# A nanobody against the UPF0250 protein NCTC13315_01625

The starting design is a nanobody (VHH) that lays its CDR3 loop along a strand of the UPF0250 protein NCTC13315_01625, from Legionellaceae.

Target sequence: MTDKPLIEFPCDFPIKIIGTYSVTFNQDITAIILKHFPKTDASNISYKQSEHGNYAAITATVYPTCQQELDALYQELTQYPGMKMVL

Starting nanobody: QLQLQESGPGLVKPSETLSLTCTVSGGSVDPNDYAWGWIRQPPGKGLEWIGHIYDGGRTEYNPSLENRVTISVDTSKNQFSLKLSSVTAADTAVYYCARSAGVYGPGVYFAYRGQGTLVTVSS

The two are predicted to dock like this:
């Protein structure tokens, strides 16, 4: 660990997904997360909406085994209308 | 293979400046190619975007922090850095450096992230 400054897979990996609010945003983004990481505990996915309602945020912890799995999730998210930022 | 590593002091006194460096290997730090950013997670809370440098040197900062944040690049060392001034206990968090995905669409997607480093603000 002290000799490897790099993130080591597999690991718990928190992500936050921020986009333009829509009535389907939470459902659609959750489906995308579970498509790529089906073992994700859905009860630990949290949902927030901005005070004025224009943006939504979803927080999840996924368990990637390699970077390519994260890349695949992020590539699908880039195609979703209204995406703003993924942390 | 691209890899990012945060470094810097783990303990910072209130009112001082938090200074972190991200050392990049397996790729070159170039704001023309990617966004290079800082993210933090306070204990028991969600991820918070701090800011990023992109598009040849433009910076974009979280409005809640923008008057205290500076992000810069040192291409000769293949590093980018965060300075957060006038810290308080509220700035205690795990700090991550990150690079955006290489595919552009609307938005910024931090697909590559370092392991994170805990910075505690305490007297």
């Amino acid at each position: 660990m002290t000799d490897k400054p790099l993130i080591e897979f597999p690991c718990d990996f928190p992500i936050k997904i921020i986009g333009t609010y829509s009535v389907t945003f939470n459902q659609d983004i959750t489906a995308i997360i579970l498509k790529h990481f089906p073992k994700t505990d859905a009860s630990n996915i949290s949902y927030k909406q901005s005070e004025h309602g224009n943006y939504a945020a979803i927080t999840a912890t996924v368990y990637p085994t390699c970077q390519q799995e994260l890349d695949a999730l992020y590539q699908e998210l880039t195609q979703y209308p209204g995406m703003k930022m993924v942390l | 293979q691209l890899q990012l590593q945060e470094s810097g002091p783990g303990l910072v006194k209130p009112s001082e400046t938090l200074s972190l460096t991200c050392t990049v290997s397996g790729g070159s730090v170039d704001p023309n190619d990617y966004a290079w950013g800082w993210i933090r997670q306070p204990p028991g809370k969600g991820l918070e975007w701090i800011g990023h440098i992109y598009d040849g040197g433009r910076t974009e900062y979280n409005p809640s922090l923008e008057n205290r944040v500076t992000i810069s690049v040192d291409t000769s060392k293949n590093q980018f850095s965060l300075k957060l001034s006038s810290v308080t206990a509220a700035d205690t968090a795990v700090y991550y450096c990150a690079r955006s995905a290489g595919v552009y669409g609307p938005g910024v997607y931090f697909a590559y992230r370092g392991q994170g480093t805990l910075v505690t603000v305490s007297s």

Numbering is sequential along each chain, with no antibody scheme. The target ends at Leu87, so every higher number belongs to the binder.

Binder Val108 and Phe110 pair with the target's terminal strand through backbone hydrogen bonds to Lys84 and Val86. Tyr109, Ala111 and Tyr112 reach the neighboring helix at target Thr78, Tyr74 and Gln67. The framework contributes too: binder Ile39, Leu47 and Trp49 gather around target Leu87, Arg113 lies against target Phe13, and binder Gln3 and Gln115 meet target Leu6.

All structures and binding changes here come from a computer model that predicts and evaluates interfaces; none is measured. Each trial modifies the working design, the best so far, and is compared with it.

## CDR3 along the terminal strand

Trial 1 makes P106G+Y109F, and predicted affinity is essentially unchanged. Phe109 keeps the tyrosine's contacts with target Thr78, Met83 and Val86 and adds Leu77, suggesting that the hydroxyl is dispensable in this mostly nonpolar patch. Position 106 stays peripheral, grazing target Lys84 in place of Met83. Neither substitution is kept.

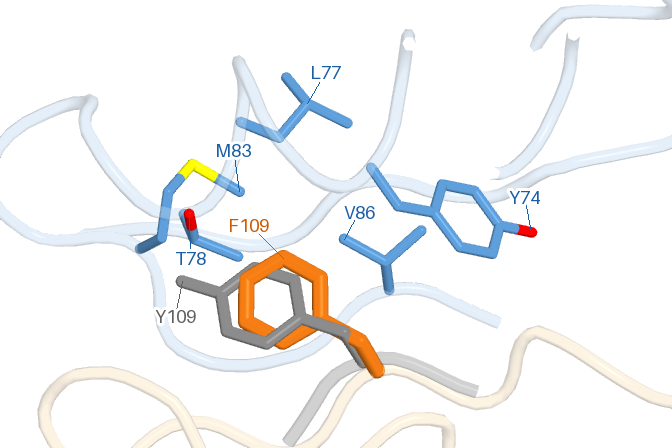
Binder Y109F beside target Tyr74, Leu77, Thr78, Met83 and Val86, with the old side chain gray, the new one orange and target residues blue. In every panel, a dashed line is a polar contact in that particular model; the text counts only contacts that most of the models share.

Trial 2, P106A+F110G, gives much lower predicted affinity. Pro106 only brushes target Met83, whereas Phe110 bonds to the Val86 backbone and rests against Leu87. The variant cannot be placed reliably. Glycine removes the ring and loosens the backbone, a plausible cause, though the alanine may contribute.

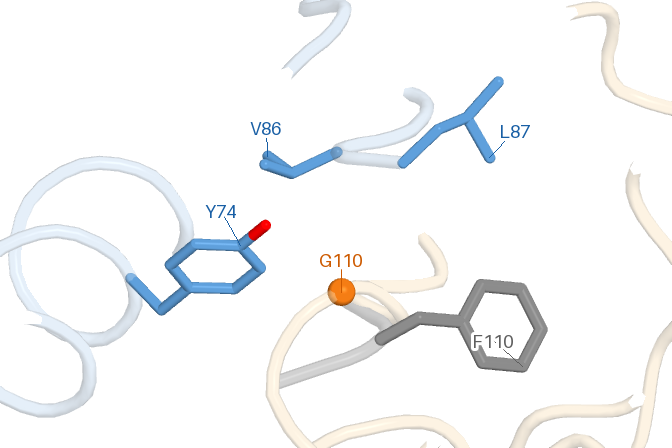
Binder F110G near target Tyr74, Val86 and Leu87.

With V103A+Y109P in trial 3, the nanobody is far less likely to bind, by the model. Val103 has no lasting target contact to lose, but Tyr109 sits against Thr78, Met83 and Val86. No convincing complex emerges. Proline restricts backbone angles and probably distorts the stretch that pairs with the target strand.

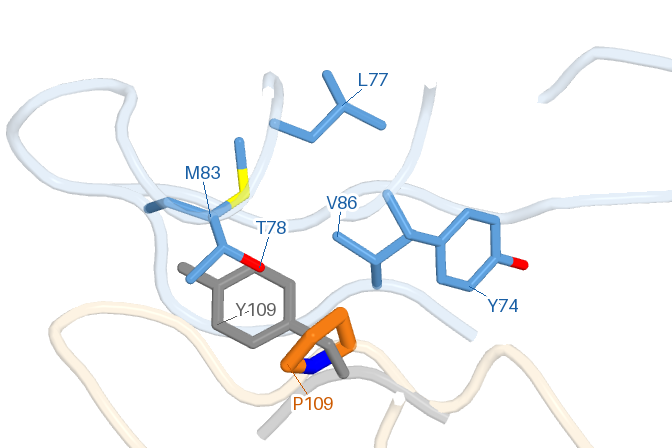
Binder Y109P among target Tyr74, Leu77, Thr78, Met83 and Val86.

Trial 4 tries Y109S+Y112N, and predicted affinity falls steeply. The original tyrosines cover the target's Thr78 patch and Gln67 respectively, and the model finds no dependable placement for the variant. Small polar side chains would bury less surface at both sites, although their separate effects are unknown.

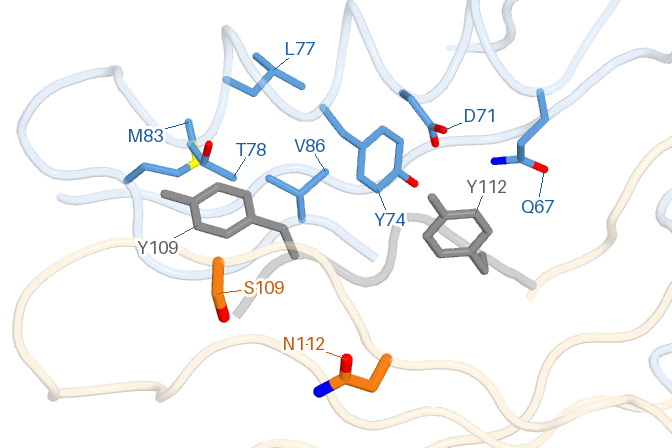
Binder Y109S+Y112N with target Gln67, Tyr74, Thr78, Met83 and Val86.

## Where CDR3 meets the helix

In trial 5, V108N+A111Y lowers predicted affinity. Asn108 keeps the backbone bond to target Val86 but loses the one to Lys84. Tyr111 still touches target Tyr74, without alanine's backbone bond to Gln67. Asparagine is a poorer strand former than valine, and a large ring may displace the backbone from the helix, so either could be responsible.

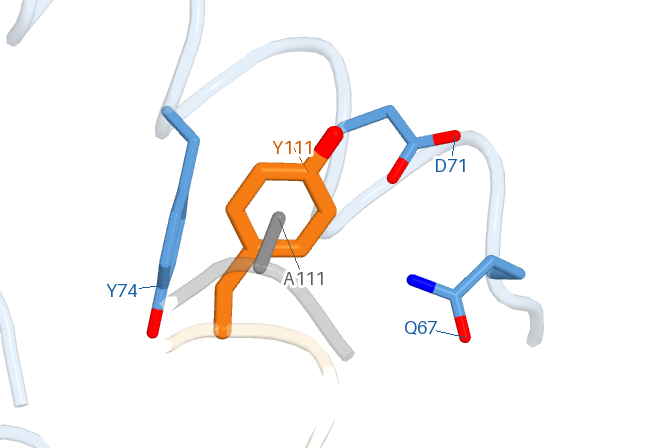
Binder A111Y beside target Gln67, Asp71 and Tyr74.

Trial 6 combines F110I+Y112H, and the model rates binding much less likely. Before the change, Phe110 lies on target Leu87 and Tyr112 on Gln67; afterward, the arrangement is too uncertain to assign contacts. Isoleucine is hydrophobic and suits strands, so those properties alone may be insufficient at 110.

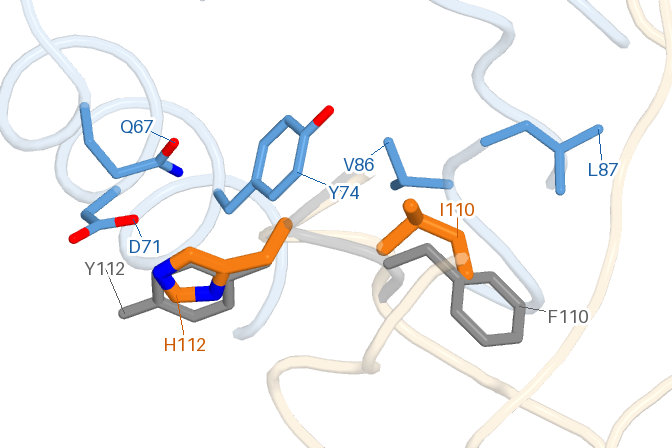
Binder F110I+Y112H, overlaid on the earlier design's pose, near target Gln67, Tyr74, Val86 and Leu87.

For Y109L+F110W, trial 7, predicted affinity is far lower. The pair shrinks the side chain facing target Thr78 and enlarges the one against Leu87, and no trustworthy binding geometry results. Tryptophan may be too bulky for the phenylalanine's place, but this trial cannot separate its effect from the leucine's.

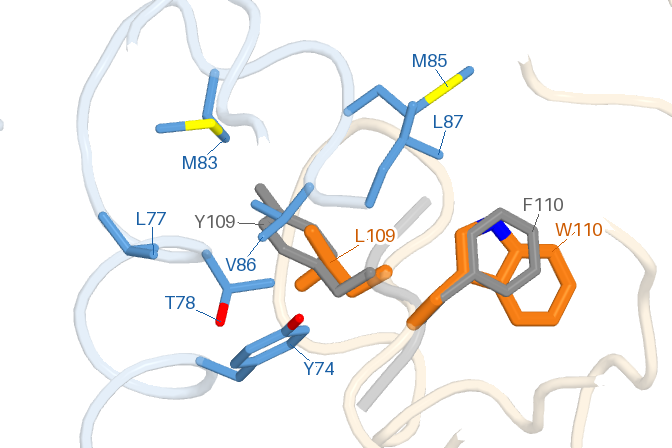
Binder Y109L+F110W with target Tyr74, Thr78, Met85, Val86 and Leu87.

Trial 8 makes P106H+Y112H, and predicted affinity is higher. His106 skims target Met83 as proline did, and His112 takes over the tyrosine's contact with Gln67. Histidine offers a smaller polar ring beside that amide, but these contacts do not explain the gain or assign it to either site. The result does suggest that F110I was the main liability in trial 6. Both histidines enter the working design, in which Tyr109 also reaches target Leu77.

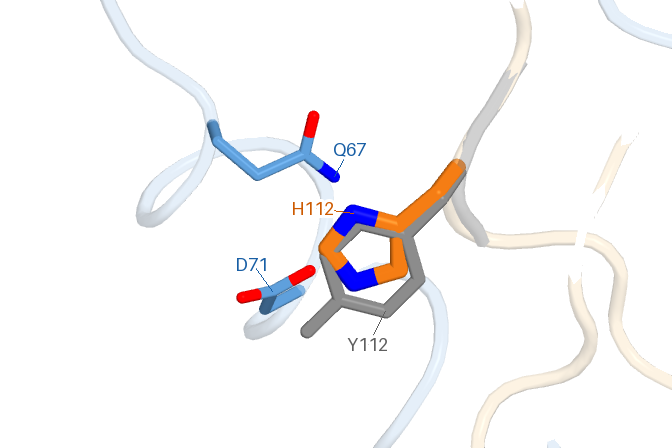
Binder Y112H next to target Gln67 and Asp71.

Trial 9, V108Y+Y109W, sharply lowers predicted affinity. Tyr108 gains contact with target Met85 and keeps the backbone bond to Val86, but gives up the bond to Lys84. Trp109 retains target Thr78 and Val86 while losing Leu77 and Met83, and binder Gln115 leaves target Leu6. The larger rings appear to disturb how the loop sits.

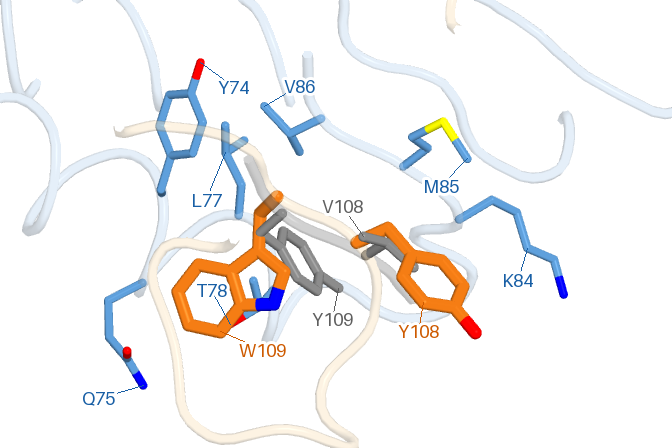
Binder V108Y+Y109W among target Tyr74, Leu77, Thr78, Lys84, Met85 and Val86.

With H106K+A111M in trial 10, binding is less likely, by the model. Lys106 remains as marginal to target Met83 as histidine. Met111 preserves the Gln67 bond and Tyr74 contact and extends to target Asp71, while binder Gln115 loses target Leu6. A nonpolar chain beside a carboxylate may offer little reward for the room it takes.

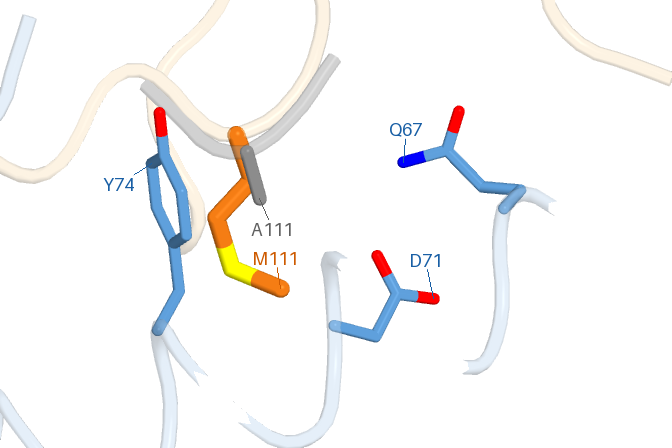
Binder A111M beside target Gln67, Asp71 and Tyr74.

## The hydrophobic patch between helix and strand

Trial 11 introduces Y109W+F110L, and predicted affinity drops a long way. Tyr109 spans target Leu77, Thr78, Met83 and Val86 in the working design, with Phe110 against Leu87. The model cannot settle on a complex for the variant. Both replacements are hydrophobic, which suggests that shape matters here as well.

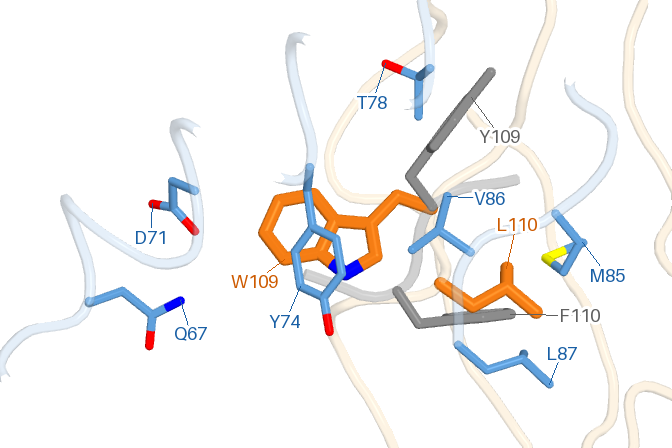
Binder Y109W+F110L with target Tyr74, Thr78, Met85, Val86 and Leu87.

Trial 12 pairs Y109N+F110L, leaving the nanobody much less likely to bind, by the model. The same contacts are at stake, and again no reliable placement is found. Asparagine would bring a short polar amide into nonpolar surroundings, although F110L, shared with trial 11, could account for both losses.

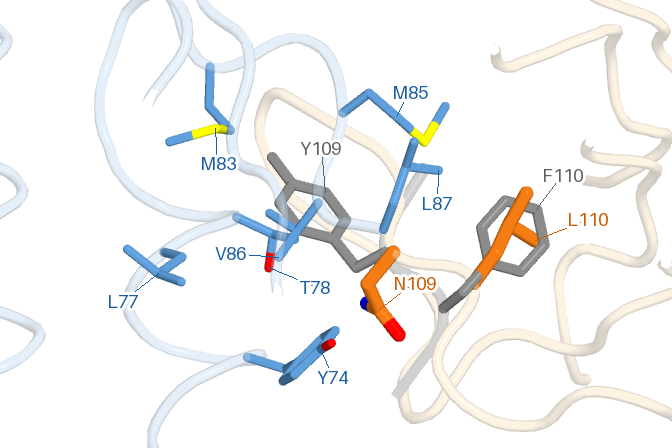
Binder Y109N+F110L near target Leu77, Thr78, Met83, Val86 and Leu87.

In trial 13, Y109P+H112Y gives far lower predicted affinity. The variant's contacts cannot be read with confidence. Tyrosine at 112 already sat against target Gln67 in the starting complex, so proline is the likelier cause: as in trial 3, it removes the ring from the Thr78 patch and constrains the pairing backbone.

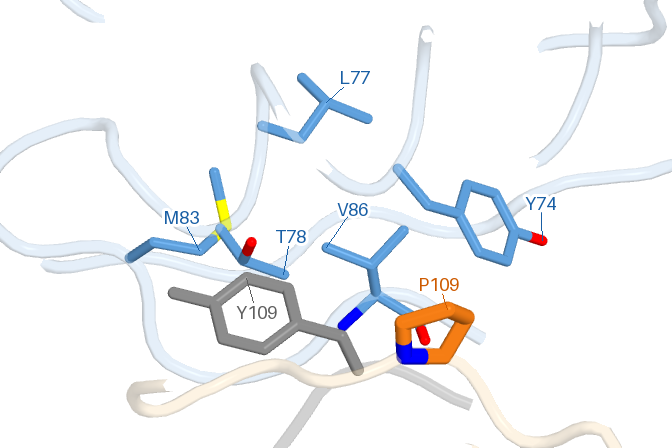
Binder Y109P beside target Tyr74, Leu77, Thr78, Met83 and Val86.

Trial 14 makes Y109F+A111L, and predicted affinity is much lower. Phe109 keeps all the tyrosine's partners, and Leu111 still bonds to target Gln67 and touches Tyr74. Binder Gln115 loses target Leu6, but the contacts hardly explain so large a drop. Since Y109F was tolerated in trial 1, suspicion falls on the added bulk at 111.

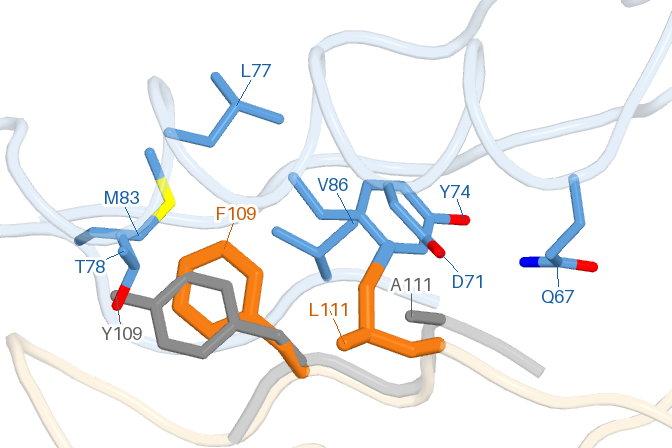
Binder Y109F+A111L with target Gln67, Asp71, Tyr74, Thr78 and Val86.

For trial 15, H52Y+Y109N, the model makes binding far less likely. Binder His52, in CDR2, only grazes target Met85, whereas Tyr109 is well engaged between helix and strand. The variant has no well-defined placement. Losing nonpolar surface at 109 would fit the earlier serine and asparagine results, though H52Y may also matter.

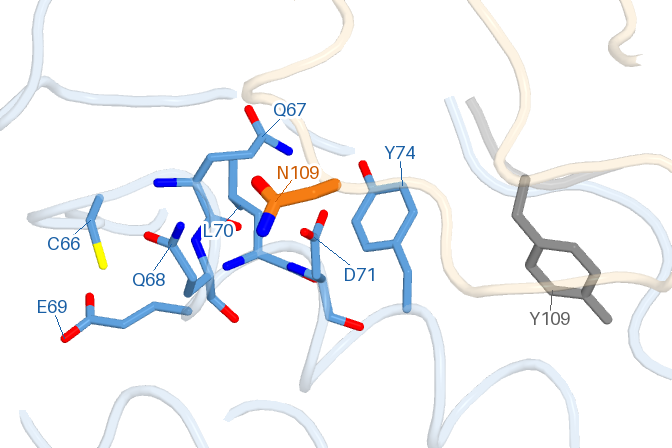
Binder Y109N, overlaid on the earlier design's pose, with target Gln67, Leu70, Asp71 and Tyr74.

## CDR3 and the end of the helix

Trial 16 tries G107L+Y109L, and predicted affinity is lower. Leu107 makes fuller contact with target Met83 and Lys84 than glycine does. Leu109 keeps target Thr78 and Val86 and gains Tyr74, but loses Leu77 and Met83; binder Gln115 also parts from target Leu6. Glycine may permit a turn that leucine strains, though its role is not isolated.

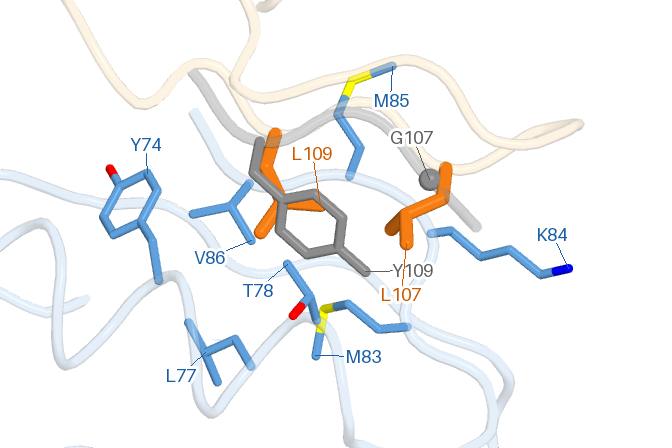
Binder G107L+Y109L among target Tyr74, Thr78, Met83, Lys84 and Val86.

Trial 17 tries V108M+Y109L, and predicted affinity rises. Met108 preserves the backbone bonds to target Lys84 and Val86. Leu109 trades target Met83 for Tyr74 while holding Leu77, Thr78 and Val86. The preceding stretch of CDR3 now engages too: Val103 touches target Thr78, Tyr104 makes a backbone hydrogen bond to Gln79, and His106 bonds backbone to backbone with Thr78.

A smaller residue at 109 may let the loop close onto the helix. However, Y109L also appeared in two losing pairs and V108M is never tested alone, so the credit belongs to the combination. Both substitutions join the working design.

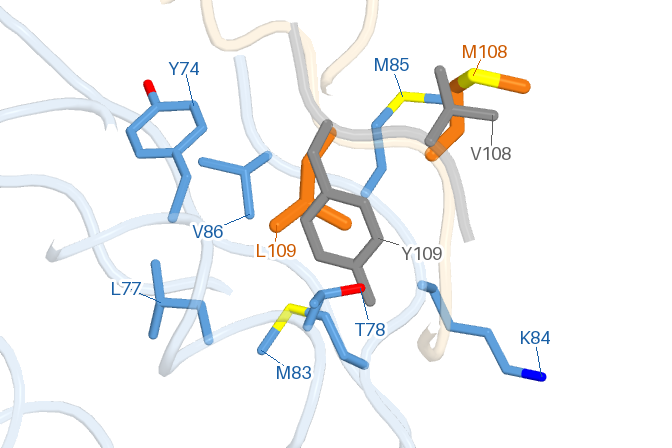
Binder V108M+Y109L with target Tyr74, Leu77, Thr78, Lys84, Met85 and Val86.

In trial 18, H106P+H112Y makes binding much less likely, by the model. His106 in the working design bonds to target Thr78 and nestles against Gln79, Pro81 and Met83, while His112 meets Gln67. Restoring the original residues leaves no credible complex. Proline was acceptable when 106 was peripheral, but its rigid ring and missing backbone NH may not suit the more closely seated loop. The change at 112 could contribute, and both histidines stay.

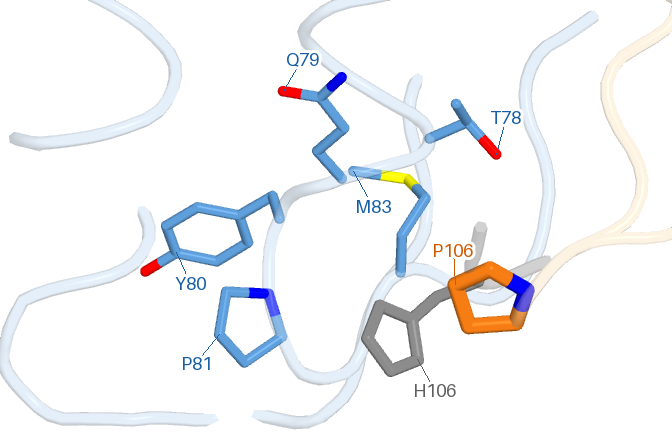
Binder H106P near target Thr78, Gln79, Tyr80, Pro81 and Met83.

## The interface as a whole

The best design is that of trial 17, carrying P106H+V108M+Y109L+Y112H. Its predicted affinity is far higher than the starting design's, with moderate confidence in the modelled interface. Relative to the start, it also has a backbone bond from Gly107 to target Met83, binder Gln5 against target Pro5 and Leu6, and a hydrogen bond from Gln115 to the target's Leu6 backbone.

Final nanobody: QLQLQESGPGLVKPSETLSLTCTVSGGSVDPNDYAWGWIRQPPGKGLEWIGHIYDGGRTEYNPSLENRVTISVDTSKNQFSLKLSSVTAADTAVYYCARSAGVYGHGMLFAHRGQGTLVTVSS

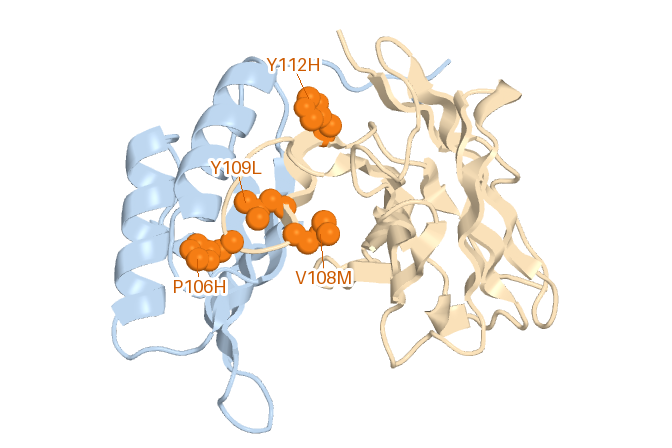
The final complex, with the target pale blue, the binder pale orange and side chains that differ from the start as orange spheres.

The predictions favor a binder whose backbone at 107, 108 and 110 pairs with target Met83, Lys84 and Val86. In the best design, a hydrophobic framework surface of binder Ile39, Leu47 and Trp49 also covers target Leu87, though those positions are never varied.

Among side chains, they favor glycine at 107, methionine at 108 together with leucine at 109, phenylalanine at 110 against target Leu87, and a small alanine at 111 against Tyr74. Position 109 needs hydrophobic surface that fits between helix and strand, which tyrosine or phenylalanine also supplies in the starting loop. Histidines at 106 and 112 are favored as a pair, near opposite ends of the helix.

The predictions disfavor proline, small polar residues or tryptophan at 109, replacement of Phe110, extra bulk at 111, and changes at 108 that give up the bond to target Lys84. Because every trial changes two residues, these preferences are inferences from pairs. Across them, added side-chain contact alone does not ensure higher predicted affinity, and the favored designs keep the strand pairing and framework contacts intact.